Designing a minibinder for a TonB C-terminal domain

A tyrosine, set between a serine and a phenylalanine on a strand near the end of the chain, marks the binding site on this TonB C-terminal domain-containing protein from Alphaproteobacteria. All structures and outcomes here come from computation, not experiment.

Target sequence: MKHLILASLFVAGAAAAAPTLETGSGDWSNVPQMHPRGSATIDTDVVTAMIGLVDSGECNIPGQRPGRISMSVPFLTKFDAQGLAERVVIRPVGCTRADGLLAQEVRRMVETRIFRPEGGEQEGWFRGEIAFSYFRE

Starting binder, 69 residues: MSKRFVIAHINPEEKDGKPVNKIKFEAYKKDENGKIIKKLEEIVEDVPIEEVEDKVEEKMEELMKKLRR

A model of the two together, with the target as the first chain:
């Protein structure tokens, strides 16, 4: 009679359920933060496209309303030794098309040095955040 | 068929070791063909996180009124 089988099932089940998340865990608080230089503004065409996805029903993103959108999008960027972006990862917002638009916009901001490594280091993982609200009458 | 909208871009910053936010507002008025015919900009700095939502709401209403002129 092996009581270890029951304990193994609980441990295996819990461990298997937790680690399938996108890049890293869901907790990026220990990743060095980079702040935008000047104002990190999302291109108006990107905001308009995202609002169009919500209005048309193609994207069903919880908490968003017709004519009033508010989003905060954490992201990670891995920089090489020259300070060039190797990889950009956003936290998904719940719609693949919207995730793609946001990731492309984050990549543009990183490539144009709006977001860049801080504190003298140029290589490694850094986290950032873009946040915006939209209101129309 | 003019359309008026406001976008607030919220950028976390650090000032004197404390977290604050810089908020850039862009207000647009479009004509019936979708062409932007008026644009207003405003920056509000040093906003604590607990004040961001109220500040955004206040400024969006203020800017929307200016667009109606």
């Amino acid at each position: 009679m092996k009581h270890l089988i029951l304990a193994s099932l609980f441990v295996a089940g819990a461990a298997a359920a937790a680690p399938t998340l996108e890049t890293g865990s869901g907790d990026w608080s220990n990743v060095p933060q980079m702040h935008p230089r000047g104002s990190a503004t999302i291109d108006t065409d990107v905001v308009t496209a995202m609002i169009g996805l919500v209005d048309s029903g193609e994207c069903n993103i919880p908490g968003q309303r017709p004519g009033r959108i508010s989003m905060s999008v954490p992201f990670l960027t891995k920089f090489d030794a020259q300070g060039l972006a190797e990889r950009v990862v956003i936290r998904p917002v719940g719609c693949t098309r919207a995730d793609g638009l946001l990731a492309q916009e984050v990549r543009r901001m990183v490539e144009t040095r709006i977001f860049r490594p801080e504190g003298g280091e140029q290589e490694g993982w850094f986290r950032g955040e873009i946040a915006f609200s939209y209101f129309r009458e | 068929m003019s359309k008026r909208f406001v976008i607030a871009h919220i950028n976390p910053e650090e000032k004197d070791g404390k977290p604050v936010n810089k908020i850039k507002f862009e207000a647009y008025k479009k004509d019936e063909n979708g062409k932007i015919i008026k644009k207003l900009e405003e920056i509000v700095e040093d906003v604590p996180i607990e004040e961001v939502e109220d500040k955004v709401e206040e400024k969006m209403e203020e800017l929307m009124k200016k667009l109606r002129r």

In the starting model, the binder's first strand pairs with the target's strand through backbone hydrogen bonds to Ala131, Ser133, Phe135 and Glu137. Binder Phe5, Ile7 and His9 face target Tyr134 and the stretch from Thr41 to Val47, while the binder's helix lays Met60 and Met64 against target Phe135. Each round applies swaps to the incumbent, the best binder so far, and is judged against it.

Problem 1. Would the I10A, K24R, I43L, E61Y variant be a stronger or weaker candidate for binding? Solution. Much weaker, by prediction. Binder Ala10 keeps its backbone bond to target Ala131 but loses isoleucine's side-chain contact, a plausible cost. Binder Arg24 meets target Thr41 as lysine did, and the other swaps make no lasting contact.

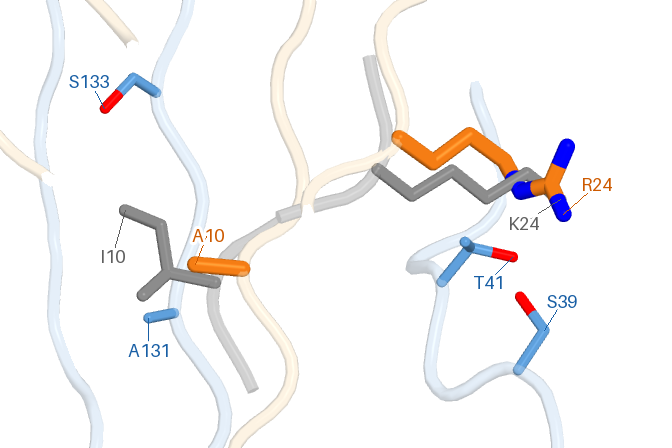
I10A and K24R near target Thr41 and Ala131, with old side chains gray, new ones orange and target residues blue. Only one of the repeated predictions is pictured each time, with dashes for its possible hydrogen bonds; some don't hold up in repeat predictions, and the text doesn't count them.

Problem 2. Choose one label for F5K, N33K, E53L and K66E: beneficial, detrimental or neutral. Solution. Neutral, as modelled, so the incumbent stays. Binder Lys5 holds target Tyr134 but gives up Thr44 and Arg136; the other swaps lie off the interface. A new salt bridge from binder Glu61 to target Arg68 may compensate.

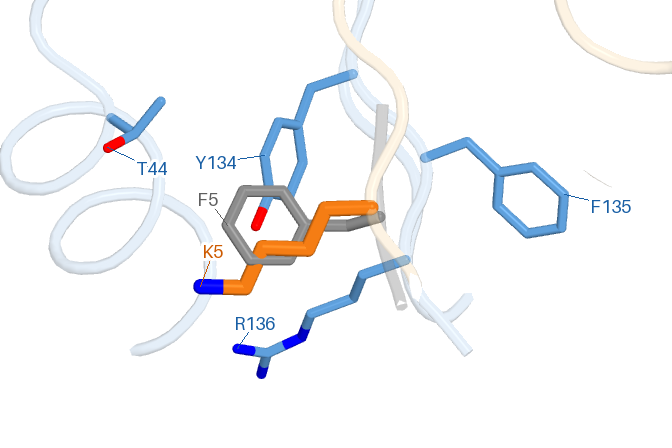
F5K beside target Thr44, Tyr134 and Arg136.

Problem 3. Predict the outcome of R4W, A8Y, K24Y and M64G on complex formation. Solution. It is predicted to be strongly disfavoured. No reliable pose emerges, so only the old contacts offer clues. Tryptophan cannot replace binder Arg4's salt bridge to target Glu137, and glycine removes the helix side chain covering target Phe135.

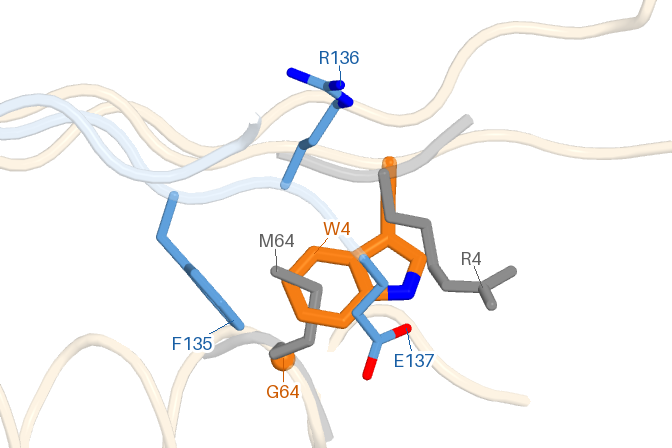
R4W and M64G, laid onto the earlier pose, near target Phe135 and Glu137.

Problem 4. Verdict on H9F? Solution. Computed to be neutral, and not adopted. The new ring rests against target Thr41 and Ile42 as histidine did, but cannot hydrogen-bond to the Ile42 backbone. A more hydrophobic side chain may offset that loss.

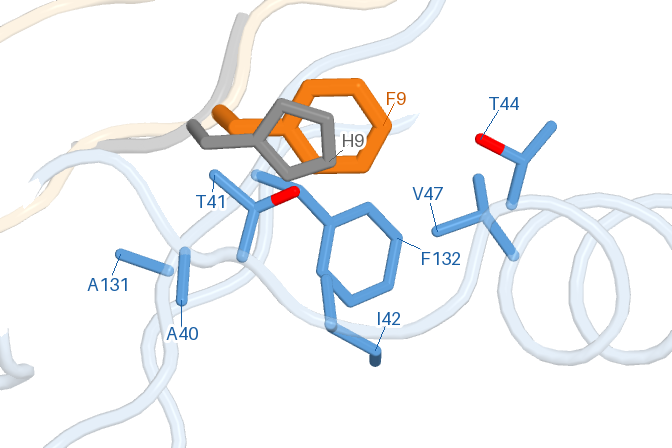
H9F beside target Thr41, Ile42 and Phe132.

Problem 5. Evaluate the effect of R4E, F5K, I10V and E61R on affinity. Solution. Predicted affinity drops sharply, and the pose is uncertain. Binder Glu4 would face target Glu137, and binder Arg61 could approach target Arg68. Like-charge repulsion is a reasonable suspect, though no swap is tested alone.

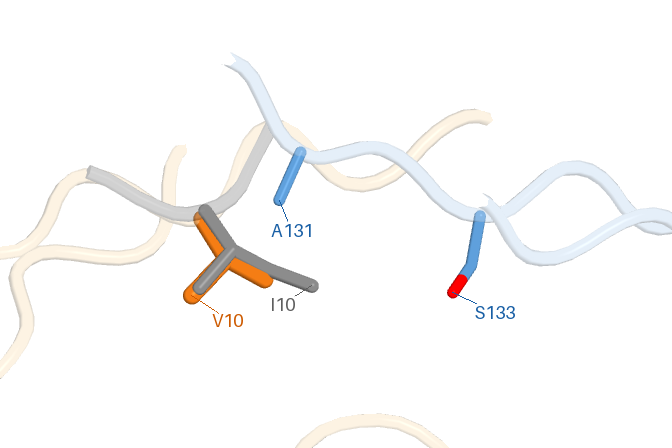
I10V, laid onto the earlier pose, near target Ala131 and Ser133.

Problem 6. Is the R4H, V6A, E14S, E61I variant a stronger or weaker candidate? Solution. Weaker, the model suggests. Binder His4 only grazes target Glu137, losing arginine's salt bridge and backbone bond, which probably matters. Binder Ala6 still pairs with target Phe135, since that bond needs only the main chain.

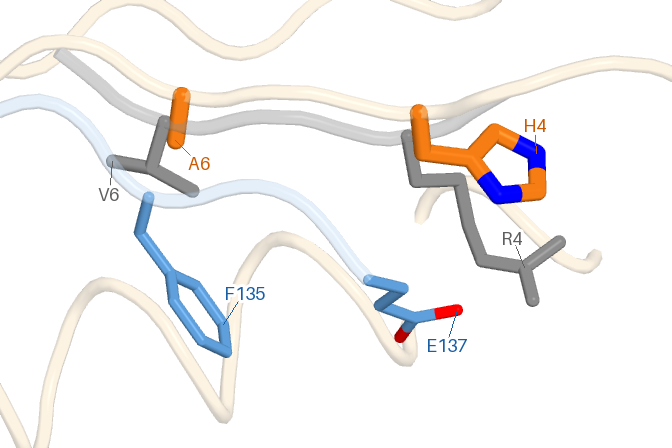
R4H and V6A beside target Phe135 and Glu137.

Problem 7. Is M60Q beneficial, detrimental or neutral? Solution. Beneficial, by prediction, and it becomes the incumbent. Methionine simply lay against target Ser133, Tyr134 and Phe135. Glutamine keeps the Phe135 contact and hydrogen-bonds to target Arg68 and to both side chain and backbone of Ser133. Binder Glu57 also gains a salt bridge to target Arg65. An amide apparently suits this partly polar patch, offering both a donor and an acceptor.

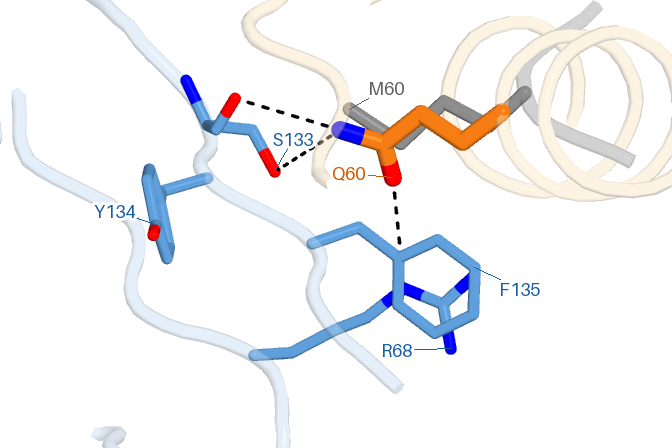
M60Q among target Arg68, Ser133 and Phe135.

Problem 8. Predict how F5K, N11R, K22R and Q60M affect complex formation. Solution. It is predicted to be heavily disfavoured, with no dependable pose. Reverting to methionine forfeits binder Gln60's hydrogen bonds, and arginine may be too long to copy binder Asn11's bond to the target Ala40 backbone.

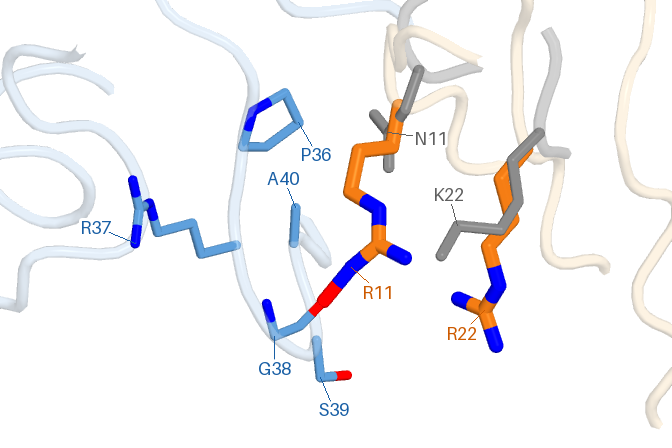
N11R and K22R by the target loop from Pro36 to Ala40.

Problem 9. Verdict on F5Y? Solution. Detrimental, as computed. Binder Tyr5 still meets target Tyr134 and Arg136 but leaves Thr44, and binder Ile7 slips from Thr44 and Tyr134. The added hydroxyl may unsettle the local fit. Lost contacts are not the whole explanation, since round 2 tolerated similar losses.

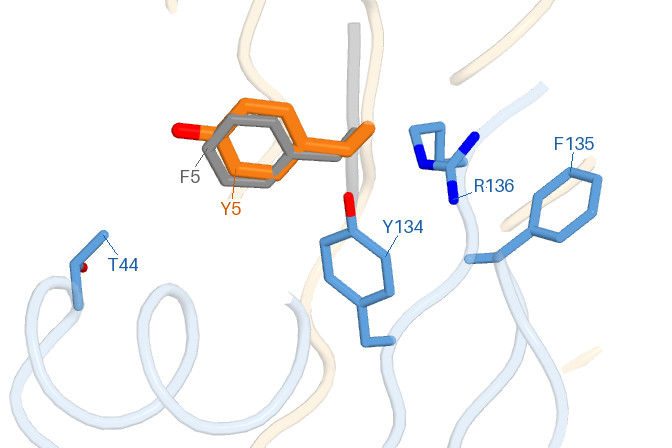
F5Y beside target Thr44, Tyr134 and Arg136.

Problem 10. Evaluate the effect of I7M, Y28F, E53G and Q60M on affinity. Solution. Modelled affinity falls steeply. Binder Met7 retains isoleucine's partners, but Phe28 lacks the hydroxyl that bonded to target Thr44, and Met60 surrenders the bonds to target Arg68 and Ser133. Glycine may also loosen the binder's helix.

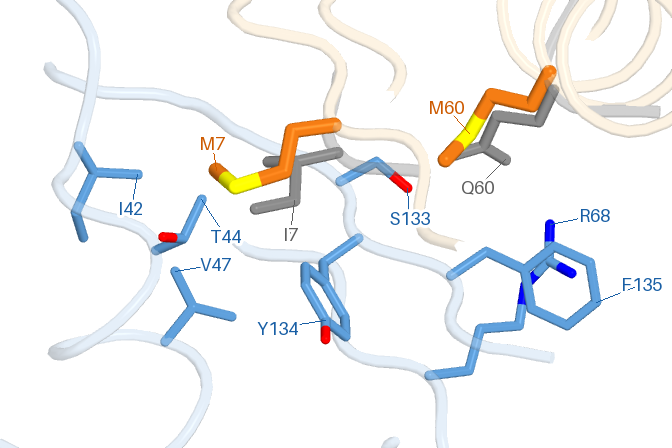
I7M and Q60M near target Thr44, Val47, Arg68 and Ser133.

Problem 11. Would S2D, R4Q, A8M and E26A make a stronger or weaker candidate? Solution. Far weaker, it is predicted, and the binder cannot be placed reliably. Uncharged glutamine cannot form a salt bridge with target Glu137, and methionine adds bulk where the binder's strand pairs with target Ser133. Either could contribute.

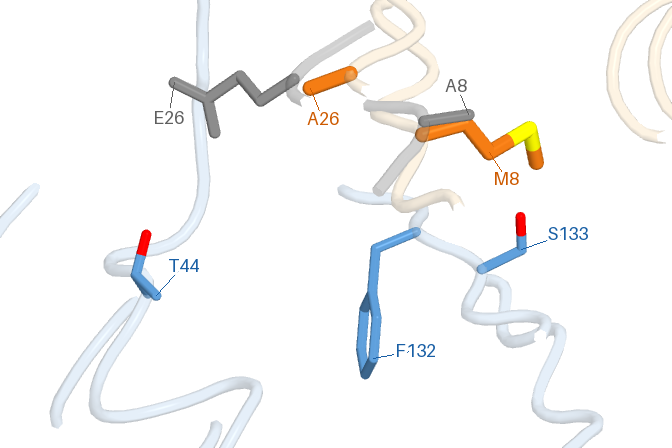
A8M and E26A near target Thr44, Phe132 and Ser133.

Problem 12. Label S2E, V6A, A8F and E61D: beneficial, detrimental or neutral. Solution. Detrimental, in the model. Strand pairing survives, and binder Phe8 adds contact with target Ser133. However, the shorter binder Asp61 loses glutamate's hold on target Arg68 and Phe135, and binder Glu57 releases target Arg65. The helix's contacts seem to suffer most.

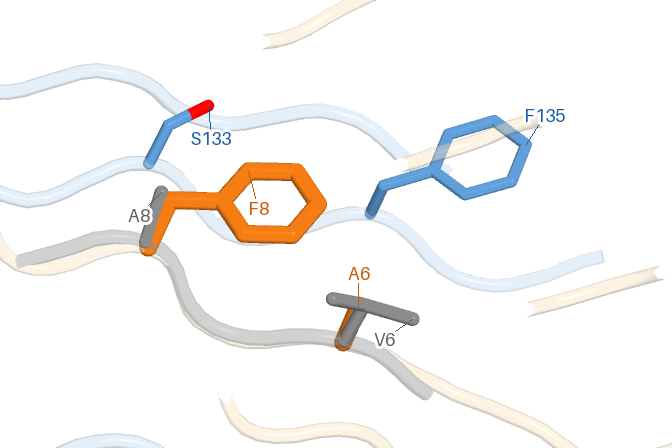
A8F and V6A beside target Ser133 and Phe135.

Problem 13. Predict the outcome of S2D, A8Q, K24L and E53W on complex formation. Solution. It is expected to be strongly disfavoured. Binder Gln8 bonds to target Ser133 and binder Trp53 reaches target Ser70. Meanwhile, binder Phe5 and Tyr28 lose their contact and hydrogen bond, respectively, with target Thr44, and the salt bridge to target Arg65 goes. The added bulk may displace established contacts.

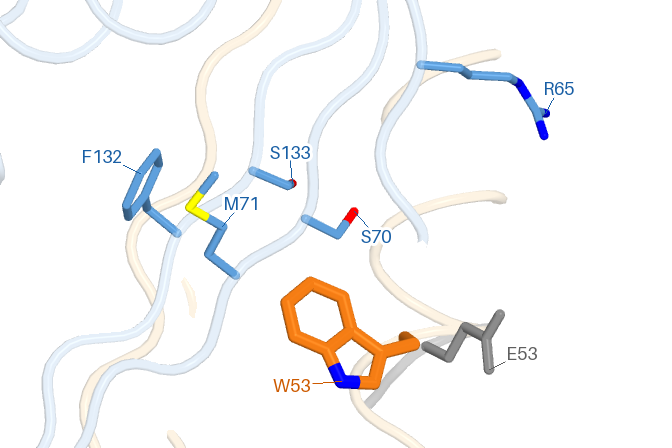
E53W near target Arg65, Ser70 and Ser133.

Problem 14. Verdict on I7N, A8R, K22R and R68Y? Solution. Severely detrimental by prediction, with no trustworthy pose. Polar asparagine replaces the isoleucine nestled against target Val47 and Tyr134, position 8 grows much larger, and the binder's own Arg68 is no longer there to pair with target Glu137. The blame cannot be divided.

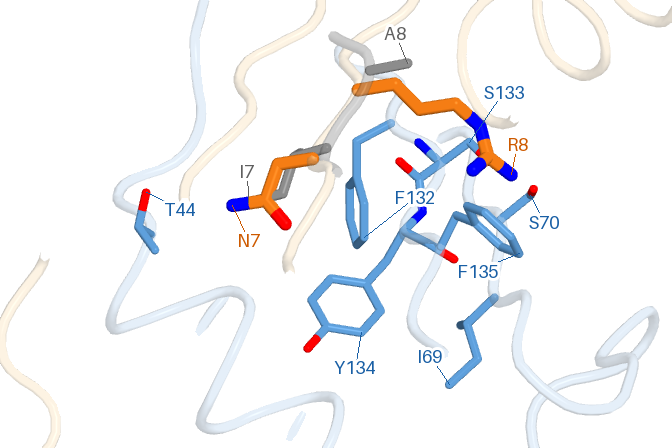
I7N and A8R, laid onto the earlier pose, near target Thr44, Ser133 and Tyr134.

Problem 15. Evaluate the effect of F5N, H9F, Y28E and M64I on affinity. Solution. Computed affinity decreases. Binder Asn5, Glu28 and the unchanged Ile7 all lose touch with target Thr44, and binder Ile64 misses target Arg136. As H9F alone was neutral earlier, the other swaps are likelier causes.

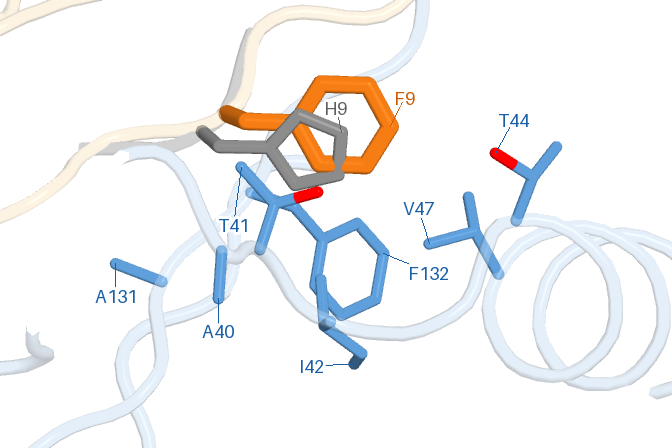
H9F near target Thr41, Ile42 and Thr44.

Problem 16. Is the H9F, P12K, E13L, K22R variant a stronger or weaker candidate? Solution. Stronger, the prediction says, and all four swaps pass into the new incumbent. Binder Phe9 gives up histidine's hydrogen bond but now reaches target Val47 and Phe132, besides Thr41 and Ile42. Where proline and glutamate only brushed the target, binder Lys12 forms a salt bridge with Glu129 and Leu13 leans on Pro36. Binder Arg22 loses lysine's bond to the target Gly38 backbone. Extra hydrophobic contact and charge pairing plausibly help, but no single swap earns the credit.

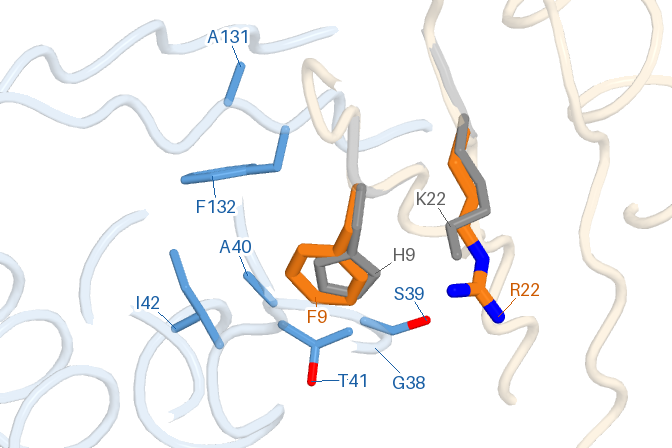
H9F and K22R near target Gly38, Thr41, Ile42 and Phe132.

Problem 17. Are F5Y, N11F, L13E and M64I together beneficial, detrimental or neutral? Solution. Detrimental, as modelled. Binder Phe11 touches target Thr41 but cannot make asparagine's bond to the Ala40 backbone, and binder Glu13 abandons target Pro36. F5Y, already unfavourable alone, again loses target Thr44.

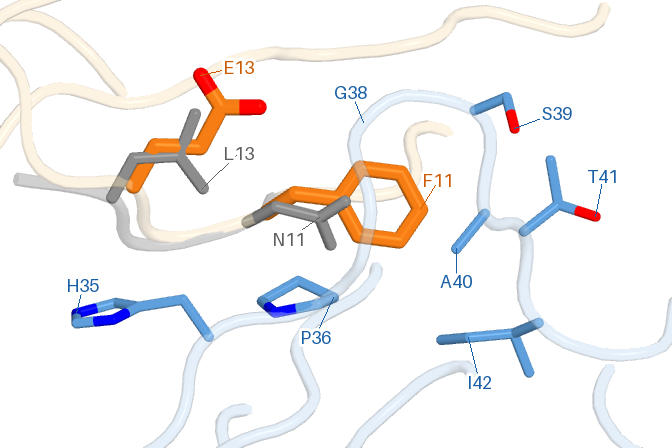
N11F and L13E near target Pro36, Ala40 and Thr41.

Problem 18. Predict the outcome of A8Q on complex formation. Solution. It is predicted to be strongly disfavoured. Glutamine adds a hydrogen bond to target Ser133, yet binder Phe5 loses target Thr44, Ile7 loses target Phe132, and Glu57 loses target Arg65. Binder Gln60 already engages Ser133, so a longer side chain probably crowds this spot. Every variant that enlarges Ala8 fares worse, and this one isolates the effect.

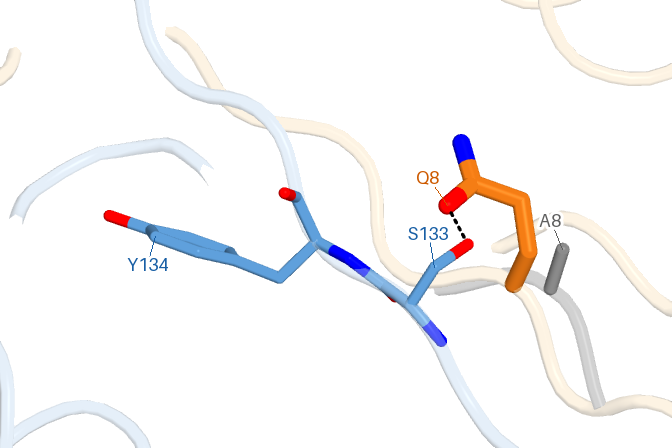
A8Q beside target Ser133 and Tyr134.

Problem 19. Verdict on F5N, L13V, V56I and E57K? Solution. Detrimental, by computation. Binder Asn5 bonds to target Tyr134 but covers less than phenylalanine did, and the shorter Val13 misses target Pro36. Binder Lys57 puts a positive charge near target Arg65 and Arg68, ending glutamate's salt bridge to Arg65. Several small losses probably add up.

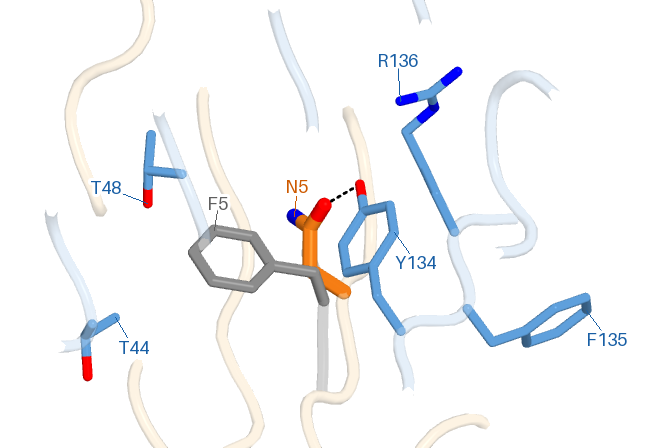
F5N near target Thr44, Tyr134 and Arg136.

The best design is the incumbent from round 16, carrying H9F, P12K, E13L, K22R and M60Q. It has a confidently modelled interface and is predicted to be far better than the start.

Final binder: MSKRFVIAFINKLEKDGKPVNRIKFEAYKKDENGKIIKKLEEIVEDVPIEEVEDKVEEKQEELMKKLRR

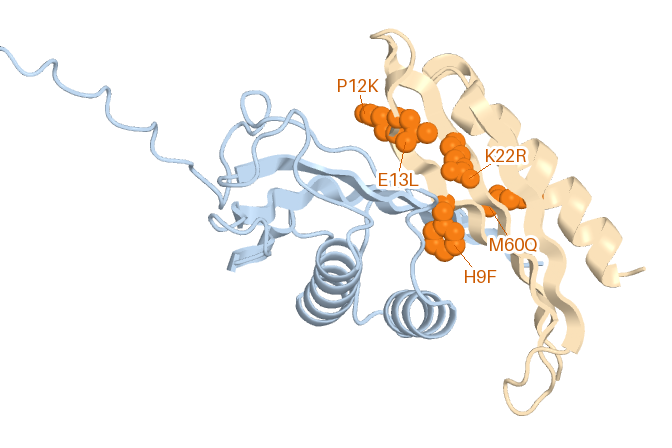
The final complex, with the target pale blue, the binder pale orange and side chains that differ from the start as orange spheres.

The predictions favor a binder strand whose positions 6, 8 and 10 pair with target Phe135, Ser133 and Ala131, with position 8 kept as small as alanine. The alternating positions suit hydrophobic side chains: Phe5 against target Thr44 and Tyr134, Ile7 against Val47 and Phe132, and a ring at 9 over Ile42. Binder Asn11 and Tyr28 supply hydrogen bonds to target Ala40 and Thr44, while Lys12 and Leu13, favored as part of a group, reach target Glu129 and Pro36.

On the binder's helix, the models prefer glutamine at 60 for target Ser133 and Arg68, and retain Met64 over target Phe135. Charges are best kept complementary, with binder Arg4 and Arg68 facing target Glu137, and binder Glu57 and Glu61 facing target Arg65 and Arg68. The predictions argue against bulk at position 8, tyrosine at 5, and breaking those charge pairs.